A tryptophan on a β-strand marks this site on a nuclear transport factor 2 family protein from Betaproteobacteria. Around it lie charged side chains, a strand edge and a helix. The binder is a 69-residue miniprotein. All structures and binding effects here are inferred by computation, and none has been observed experimentally.

Target sequence: MNSLLWRTWLFVAMGMCAVQSLSAAACEPVQADEVLQAERRRLQSQMQNDLEQMSQLLDDQLVYVRNSAVVDSKRSYIDSMRKGDTVYEWIEHENETVRIDGCVAMLTGLGKYDVRIGQKPLKLVLRYLSVWQKSEGQLRLVSWHATRVP

Starting binder: NEPHYKLTPAQQAKVNAKGMTPAQRKKYAERWGEEQRAKGSKLDSPEDQEVIAVMREFIPNDIVDRALQ

Backbone model:
Amino acid sequence: MNSLLWRTWLFVAMGMCAVQSLSAAACEPVQADEVLQAERRRLQSQMQNDLEQMSQLLDDQLVYVRNSAVVDSKRSYIDSMRKGDTVYEWIEHENETVRIDGCVAMLTGLGKYDVRIGQKPLKLVLRYLSVWQKSEGQLRLVSWHATRVP
Amino acid sequence: NEPHYKLTPAQQAKVNAKGMTPAQRKKYAERWGEEQRAKGSKLDSPEDQEVIAVMREFIPNDIVDRALQ
């Protein structure tokens, strides 16, 4: 009687573990604070030209749409940083809206950008959407889209 | 179904300051002060005072005081 009940509980526990393992492999829930921190680390990487930190924050299948309508992959975005195509002297995001849907987070808002392209300084206000996904304990940017506010 | 919110100005200041170096935090306070002066703010609203309180958590008081002159 006792050995049969113990073996029955063991099978239920193992079955529940297997189901939980399959669920955990798909994606991980996102907290608002962690995605806001990840976005700030990404902005810091841009301003400091930190290629290694930026590479850790970008998804391998990134689609990055610049305000010029140029579309970058992760590789071409990192190459652009390495070449110094744009120097980001200041980035400040404002009026962020945070929406969480499971393992996906969407940030919107306005960004104030002081940049240099070549020798030319520019001040830009960008309306942006950034999309983040958490998997394997890491938040990564999967999409970015910005439009210049005239 | 899913959480959705806007940050208050004080919440925004905190999120921004946490992601900054000390030099960047000084520049942030200076830019914020310039924006308030440009709108003619007297800094006496509860919202402005909450932002100032957040800035004092991360930024030396003398730097904040100069930024707000």

Each candidate mutates the baseline, the best binder so far. Residues belong to the binder unless marked as the target's.

## Candidate 1

What happens when glutamate 35 changes to proline?

Prediction: Binding is severely impaired, and the model finds no reliable placement for the binder. Glu35, in the second helix, forms a salt bridge with target Lys112. Proline removes the charge and cannot donate a backbone hydrogen bond, so it may also distort the helix.

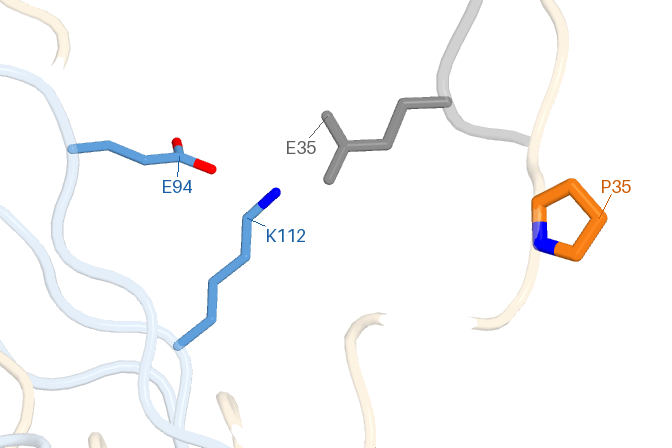
Glutamate 35 to proline, overlaid on the baseline pose near target Glu94 and Lys112, with the old side chain gray, the new orange and target residues blue. Dashes in these pictures mark polar contacts in a single prediction; the text goes by what most predictions agree on, which may be fewer bonds.

## Candidate 2

What about lysine 27 to alanine with tyrosine 28 to leucine?

Prediction: This pair is much less likely to bind, by the model, and has no dependable pose. Both original second-helix residues lie against target Trp90, and Tyr28 also touches target Glu92. Smaller side chains probably leave the tryptophan poorly covered, though neither mutation is tested alone.

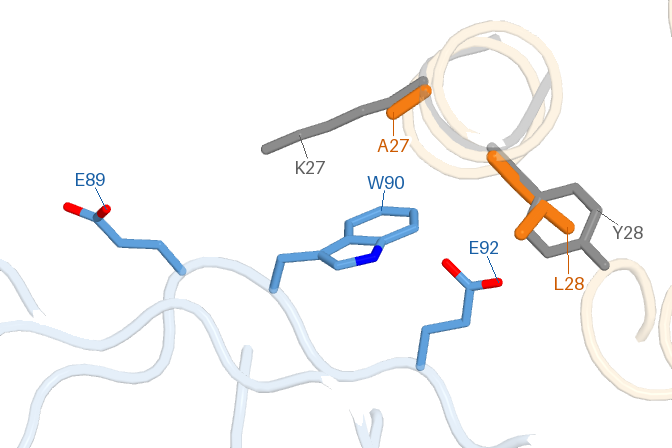
Tyrosine 28 to leucine and lysine 27 to alanine, overlaid on the baseline pose by target Glu89, Trp90 and Glu92.

## Candidate 3

How do glutamine 12 to glutamate and arginine 31 to phenylalanine fare?

Prediction: They are highly damaging, leaving the binder's position uncertain. Gln12, in the first helix, hydrogen-bonds to the backbone of target His93 and Asn95. Arg31, in the second, rests against target Trp90 and forms salt bridges with target Glu92 and Asp114. Adding a negative charge and removing a positive one plausibly suits this acidic surface badly.

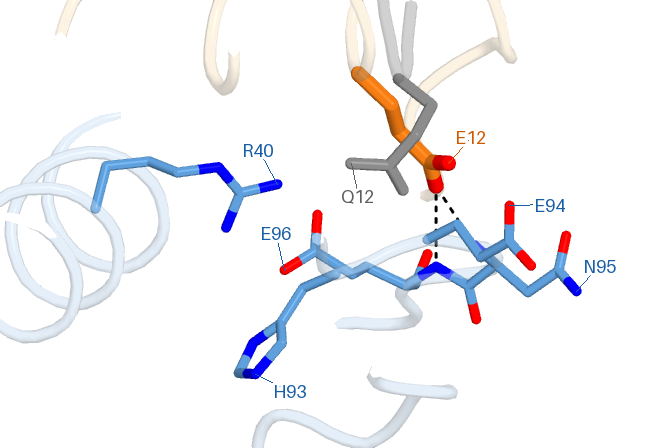
Glutamine 12 to glutamate, with target Arg40 and His93 through Glu96.

## Candidate 4

What follows from leucine 7 to lysine, asparagine 16 to arginine and tyrosine 28 to leucine?

Prediction: The modelled interface deteriorates sharply, and no convincing pose emerges. Leu7, in a loop, only grazes target Val98, while first-helix Asn16 hydrogen-bonds to target Arg40 and the His93 backbone. Arginine there might repel Arg40, but the lost Tyr28 ring or the new lysine could also matter.

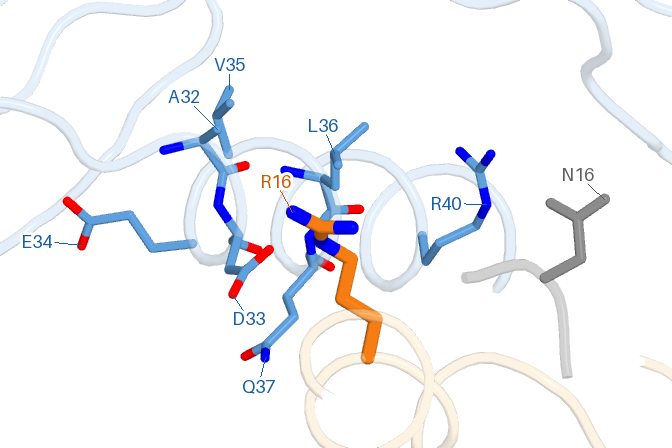
Asparagine 16 to arginine, overlaid on the baseline pose near target Leu36, Gln37 and Arg40.

## Candidate 5

What do glutamate 2 to aspartate and glutamine 12 to asparagine do?

Prediction: The candidate is expected to bind more tightly and becomes the baseline. Glu2 sits against target Asp101, whereas the shorter Asp2 makes no lasting contact, perhaps easing repulsion. Asn12 keeps the contact with target Glu94 and the bond to the Asn95 backbone. Neither mutation can be credited separately.

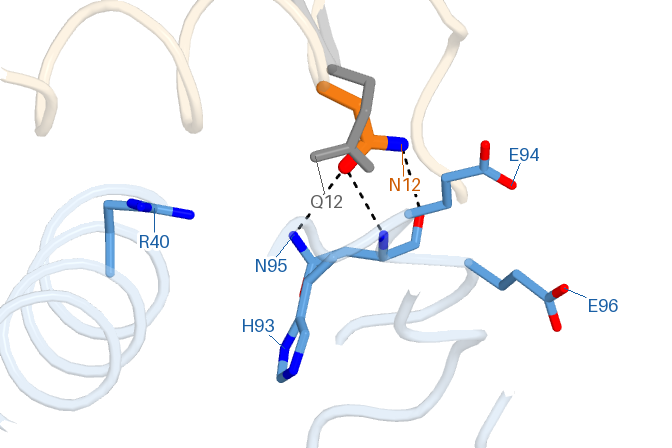
Glutamine 12 to asparagine, with target Arg40 and His93 through Glu96.

## Candidate 6

What is the effect of histidine 4 to tyrosine?

Prediction: Binding improves, and Tyr4 joins the baseline. Both rings, on the binder's strand, lean against target Arg99, and Val15 regains a contact with target Arg40 lost in the previous step. The larger ring may fit better, although the contacts do not clearly explain the gain.

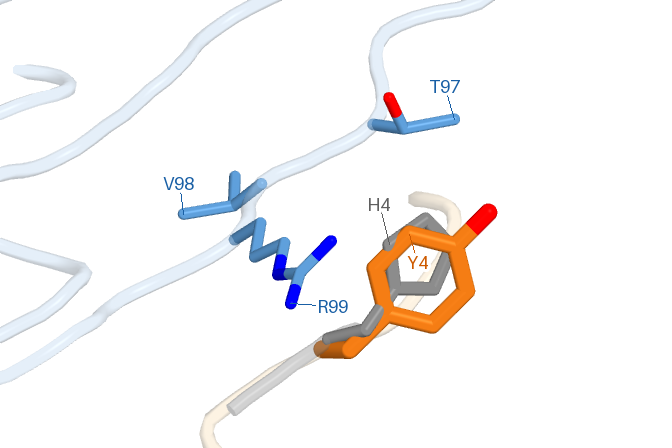
Histidine 4 to tyrosine, beside target Thr97, Val98 and Arg99.

## Candidate 7

How does the binder respond to leucine 7 to glycine plus asparagine 16 to leucine?

Prediction: It binds far more weakly in the model, with no trustworthy pose. In this baseline, Leu7 touches target Leu36 and pairs its backbone with target Glu96. Glycine removes the nonpolar contact and may loosen the loop, while leucine cannot make Asn16's side-chain hydrogen bonds. Either loss could be responsible.

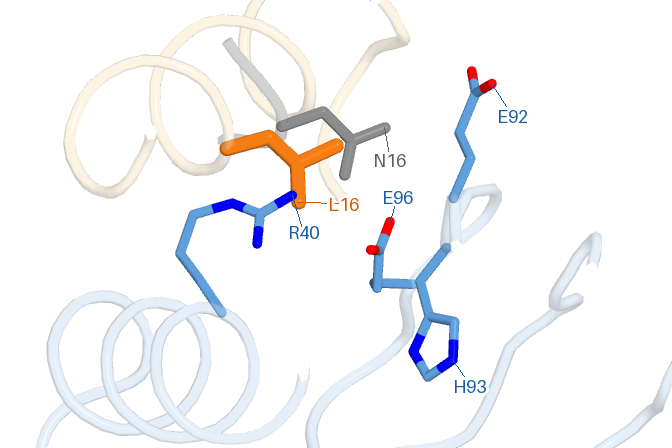
Asparagine 16 to leucine, with target Arg40, Glu92, His93 and Glu96.

## Candidate 8

What comes of proline 3 to glutamate and lysine 27 to valine?

Prediction: Both are tolerated together, and the baseline stays. Glu3 keeps the strand's backbone hydrogen bond to target Ile100 and also nestles against it. Val27 still meets target Trp90, suggesting that this contact needs no charge. Arg31 loses its salt bridge to target Glu92 without evident net cost.

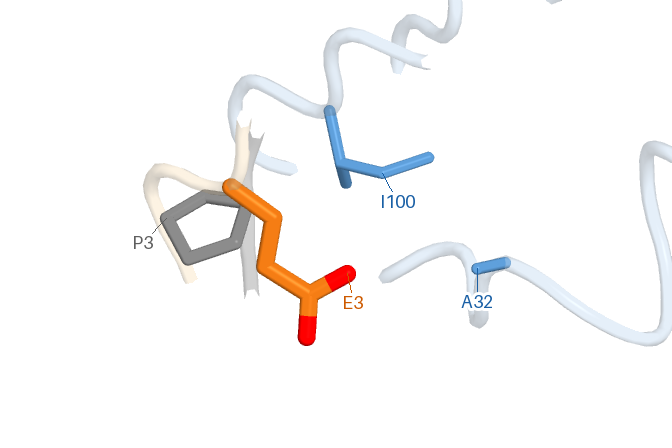
Proline 3 to glutamate, near target Ala32 and Ile100.

## Candidate 9

What about asparagine 1 to leucine with valine 15 to glutamine?

Prediction: Modelled binding is about the same, so neither is kept. Residue 1 stays clear of the target. In the first helix, Gln15 retains valine's contact with target Leu36 but trades target Arg40 for hydrogen bonds to target Asp33 and Gln37. Lys18 also gains a salt bridge to that aspartate. The cost of stripping water from these polar groups may offset the new bonds.

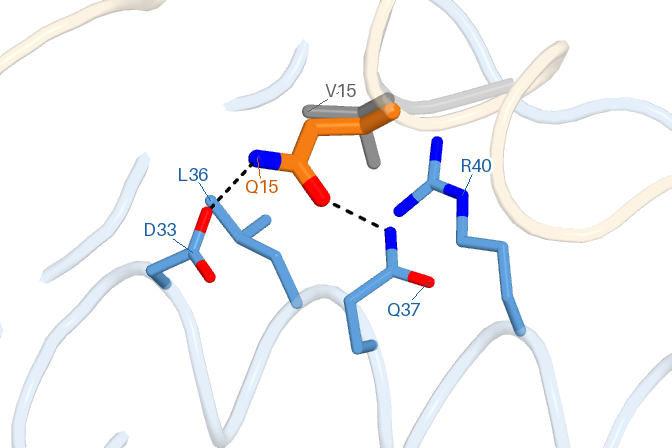
Valine 15 to glutamine, with target Asp33, Leu36, Gln37 and Arg40.

## Candidate 10

What happens with tyrosine 5 to asparagine?

Prediction: The mutation impairs binding. Tyr5 lies against target Ala32 and Val98 and pairs with the Val98 backbone, whereas Asn5 merely brushes target Glu96 and Thr97. Pro3's bond to target Ile100 also disappears, suggesting that the ring helps seat the whole strand.

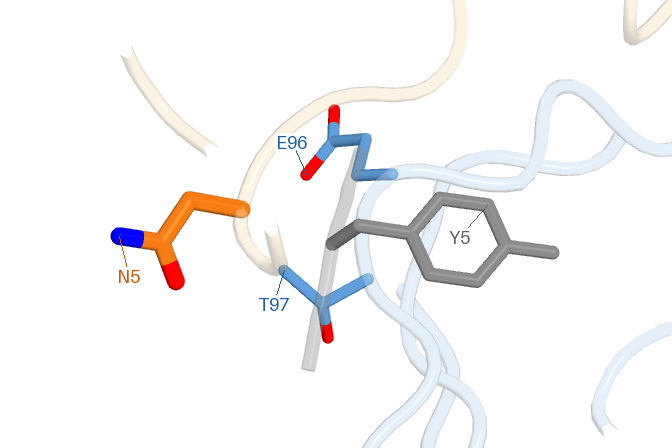
Tyrosine 5 to asparagine near target Glu96 and Thr97, with the old binder overlaid on the new pose.

## Candidate 11

How do proline 3 to lysine and arginine 31 to glycine fare?

Prediction: The modelled interface deteriorates. Lys3 preserves the backbone bond to target Ile100, but Gly31 gives up arginine's contacts with target Trp90, Glu92 and Asp114. A new salt bridge from Asp2 to target Arg99 does not compensate. Position 31 is the likelier cause, especially as glycine also tends to destabilize helices.

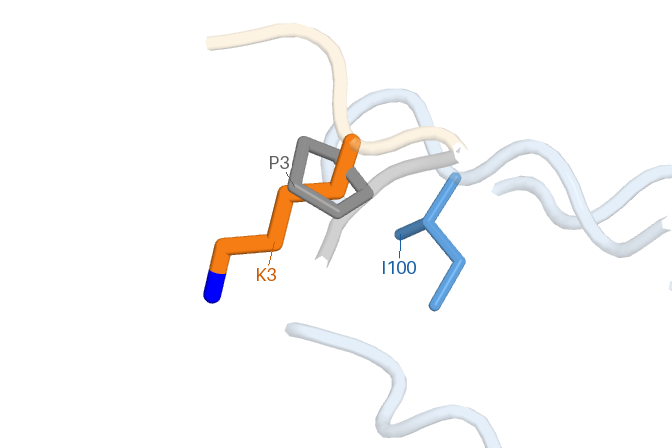
Proline 3 to lysine, beside target Ile100.

## Candidate 12

What follows from aspartate 2 to glutamate, proline 3 to arginine and glycine 19 to tyrosine?

Prediction: The combination is advantageous, and all three enter the baseline. Glu2 only skims target Ile100, and Arg3 keeps the backbone bond to it. Tyr19, in the first helix, retains glycine's backbone bond to target Gln44 and adds contact with target Gln37 and Arg40. That extra surface is a plausible, though not isolated, source of the gain.

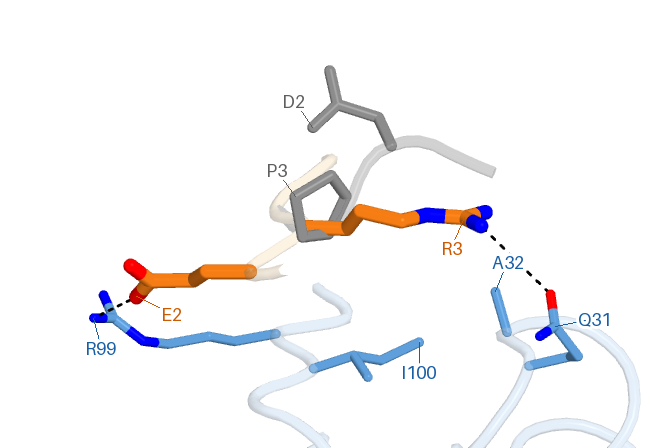
Proline 3 to arginine and aspartate 2 to glutamate, near target Gln31, Ala32, Arg99 and Ile100.

## Candidate 13

What do lysine 14 to alanine, tyrosine 19 to glycine and glutamate 35 to arginine do?

Prediction: This candidate is expected to bind more weakly. Position 14 makes no stable contact either way. Gly19 scarcely reaches target Arg40 and Gln44. Arg35 gains a salt bridge to target Glu92 but faces its former partner, target Lys112, with like charge. The lost ring and the reversed charge may both contribute.

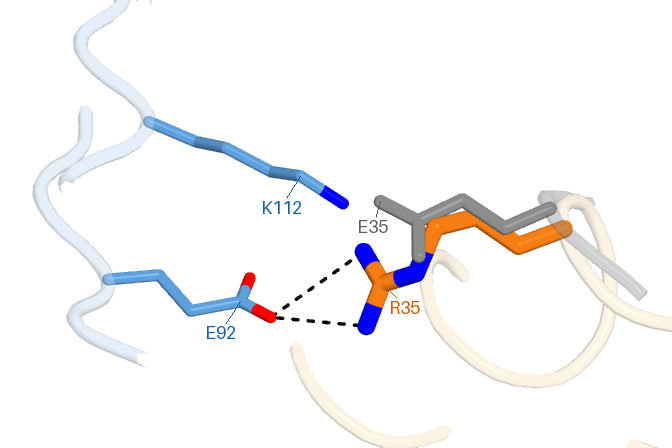
Glutamate 35 to arginine, with target Glu92 and Lys112.

## Candidate 14

What about glutamate 2 to glutamine with leucine 7 to phenylalanine?

Prediction: The pair is damaging. Residue 2 remains marginal. Phe7 keeps leucine's contacts and also reaches target Ala32 and Val98, but Asn12 loses its bonds to the backbone of target His93 and Glu96. The bulkier ring may nudge the first helix out of place.

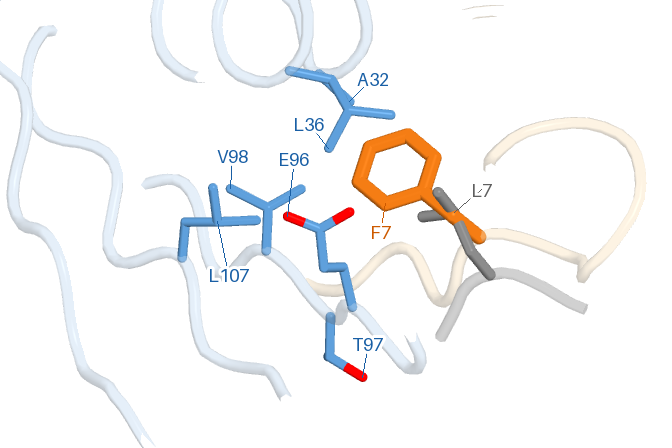
Leucine 7 to phenylalanine, among target Ala32, Leu36, Glu96, Thr97, Val98 and Leu107.

## Candidate 15

What is the effect of arginine 3 to glutamate?

Prediction: Computed binding is essentially unchanged, and Arg3 stays. The backbone bond to target Ile100 survives the charge reversal, suggesting that this position works mainly through its main chain.

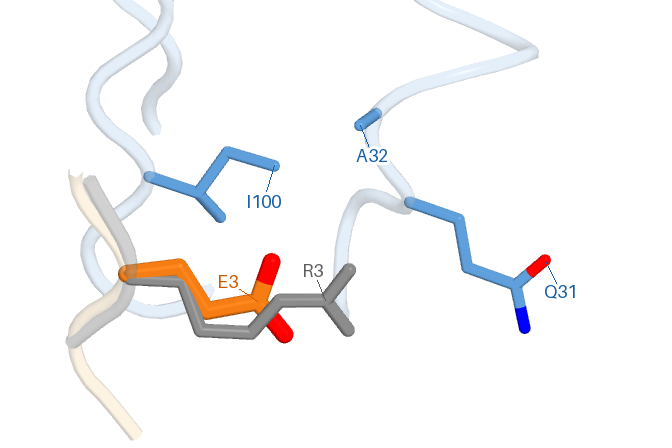
Arginine 3 to glutamate, near target Gln31, Ala32 and Ile100.

## Candidate 16

How do tyrosine 4 to isoleucine, asparagine 12 to glutamine and lysine 27 to methionine fare?

Prediction: They are tolerated but not carried forward. Ile4 touches target Arg99, whereas Tyr4 in this baseline touches target Thr97. Gln12 reproduces asparagine's hydrogen bonds to target His93, Asn95 and Glu96, and Met27 still covers target Trp90. Each replacement seems to fill a similar role, although Arg31's salt bridge to target Glu92 lapses.

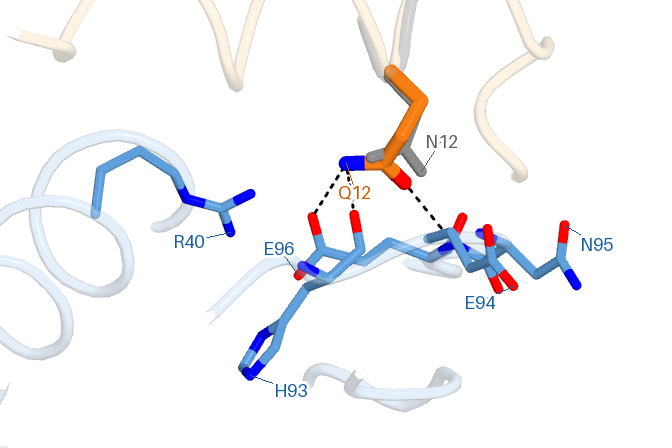
Asparagine 12 to glutamine, with target Arg40 and His93 through Glu96.

## Candidate 17

What happens with tyrosine 5 to glutamate?

Prediction: The binder is less likely to bind, by the model. Glu5 keeps the backbone bond to target Val98 but loses the ring's contacts with that valine and target Ala32, and Asn12 sheds hydrogen bonds. As with asparagine, a smaller polar side chain appears ill suited to this nonpolar patch.

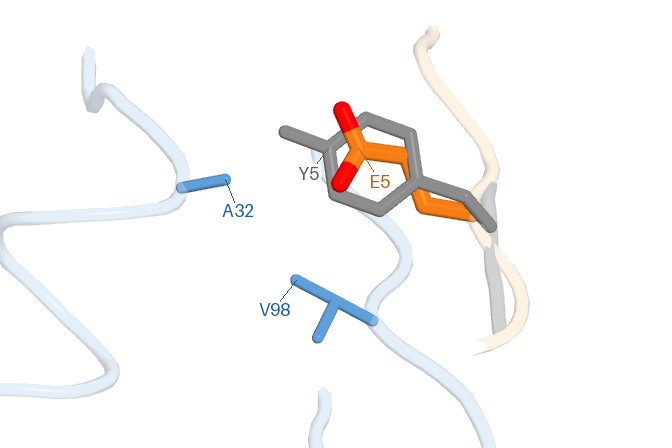
Tyrosine 5 to glutamate, beside target Ala32 and Val98.

## What this target wants

The best design is candidate 12, predicted to bind far more tightly than the start. It carries proline 3 to arginine, histidine 4 to tyrosine, glutamine 12 to asparagine and glycine 19 to tyrosine.

Final binder: NERYYKLTPAQNAKVNAKYMTPAQRKKYAERWGEEQRAKGSKLDSPEDQEVIAVMREFIPNDIVDRALQ

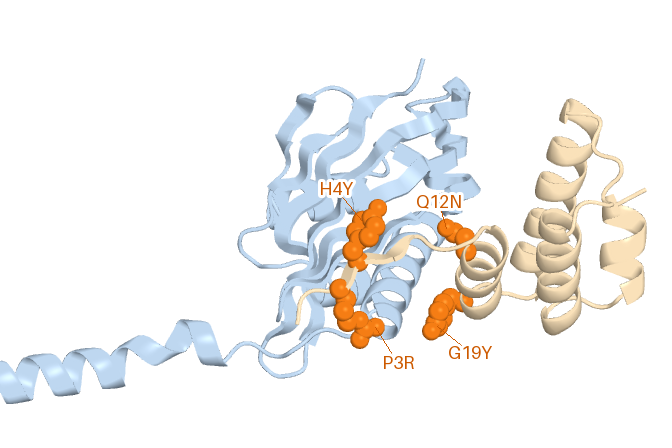
The final complex, with the target pale blue, the binder pale orange and side chains that differ from the start as orange spheres.

The predictions favor backbone pairing with target Glu96, Val98 and Ile100, supported by tyrosine at 5 and leucine at 7. Tyrosine beats histidine at 4, while position 3 accepts either charge. In the first helix, they favor neutral amides at 12 and 16 for hydrogen bonding to the target, and probably a ring at 19 against target Gln37 and Arg40.

Around target Trp90, the favored designs keep Met20, Gln24, Tyr28 and Arg31, with lysine, valine or methionine at 27. Arg31 also pairs with target Glu92 and Asp114, and Glu35 with target Lys112.

The predictions argue most directly against smaller polar residues at 5 and proline at 35. Replacing Leu7, Asn16, Tyr28 or Arg31 also looks risky, though that evidence comes only from combined mutations.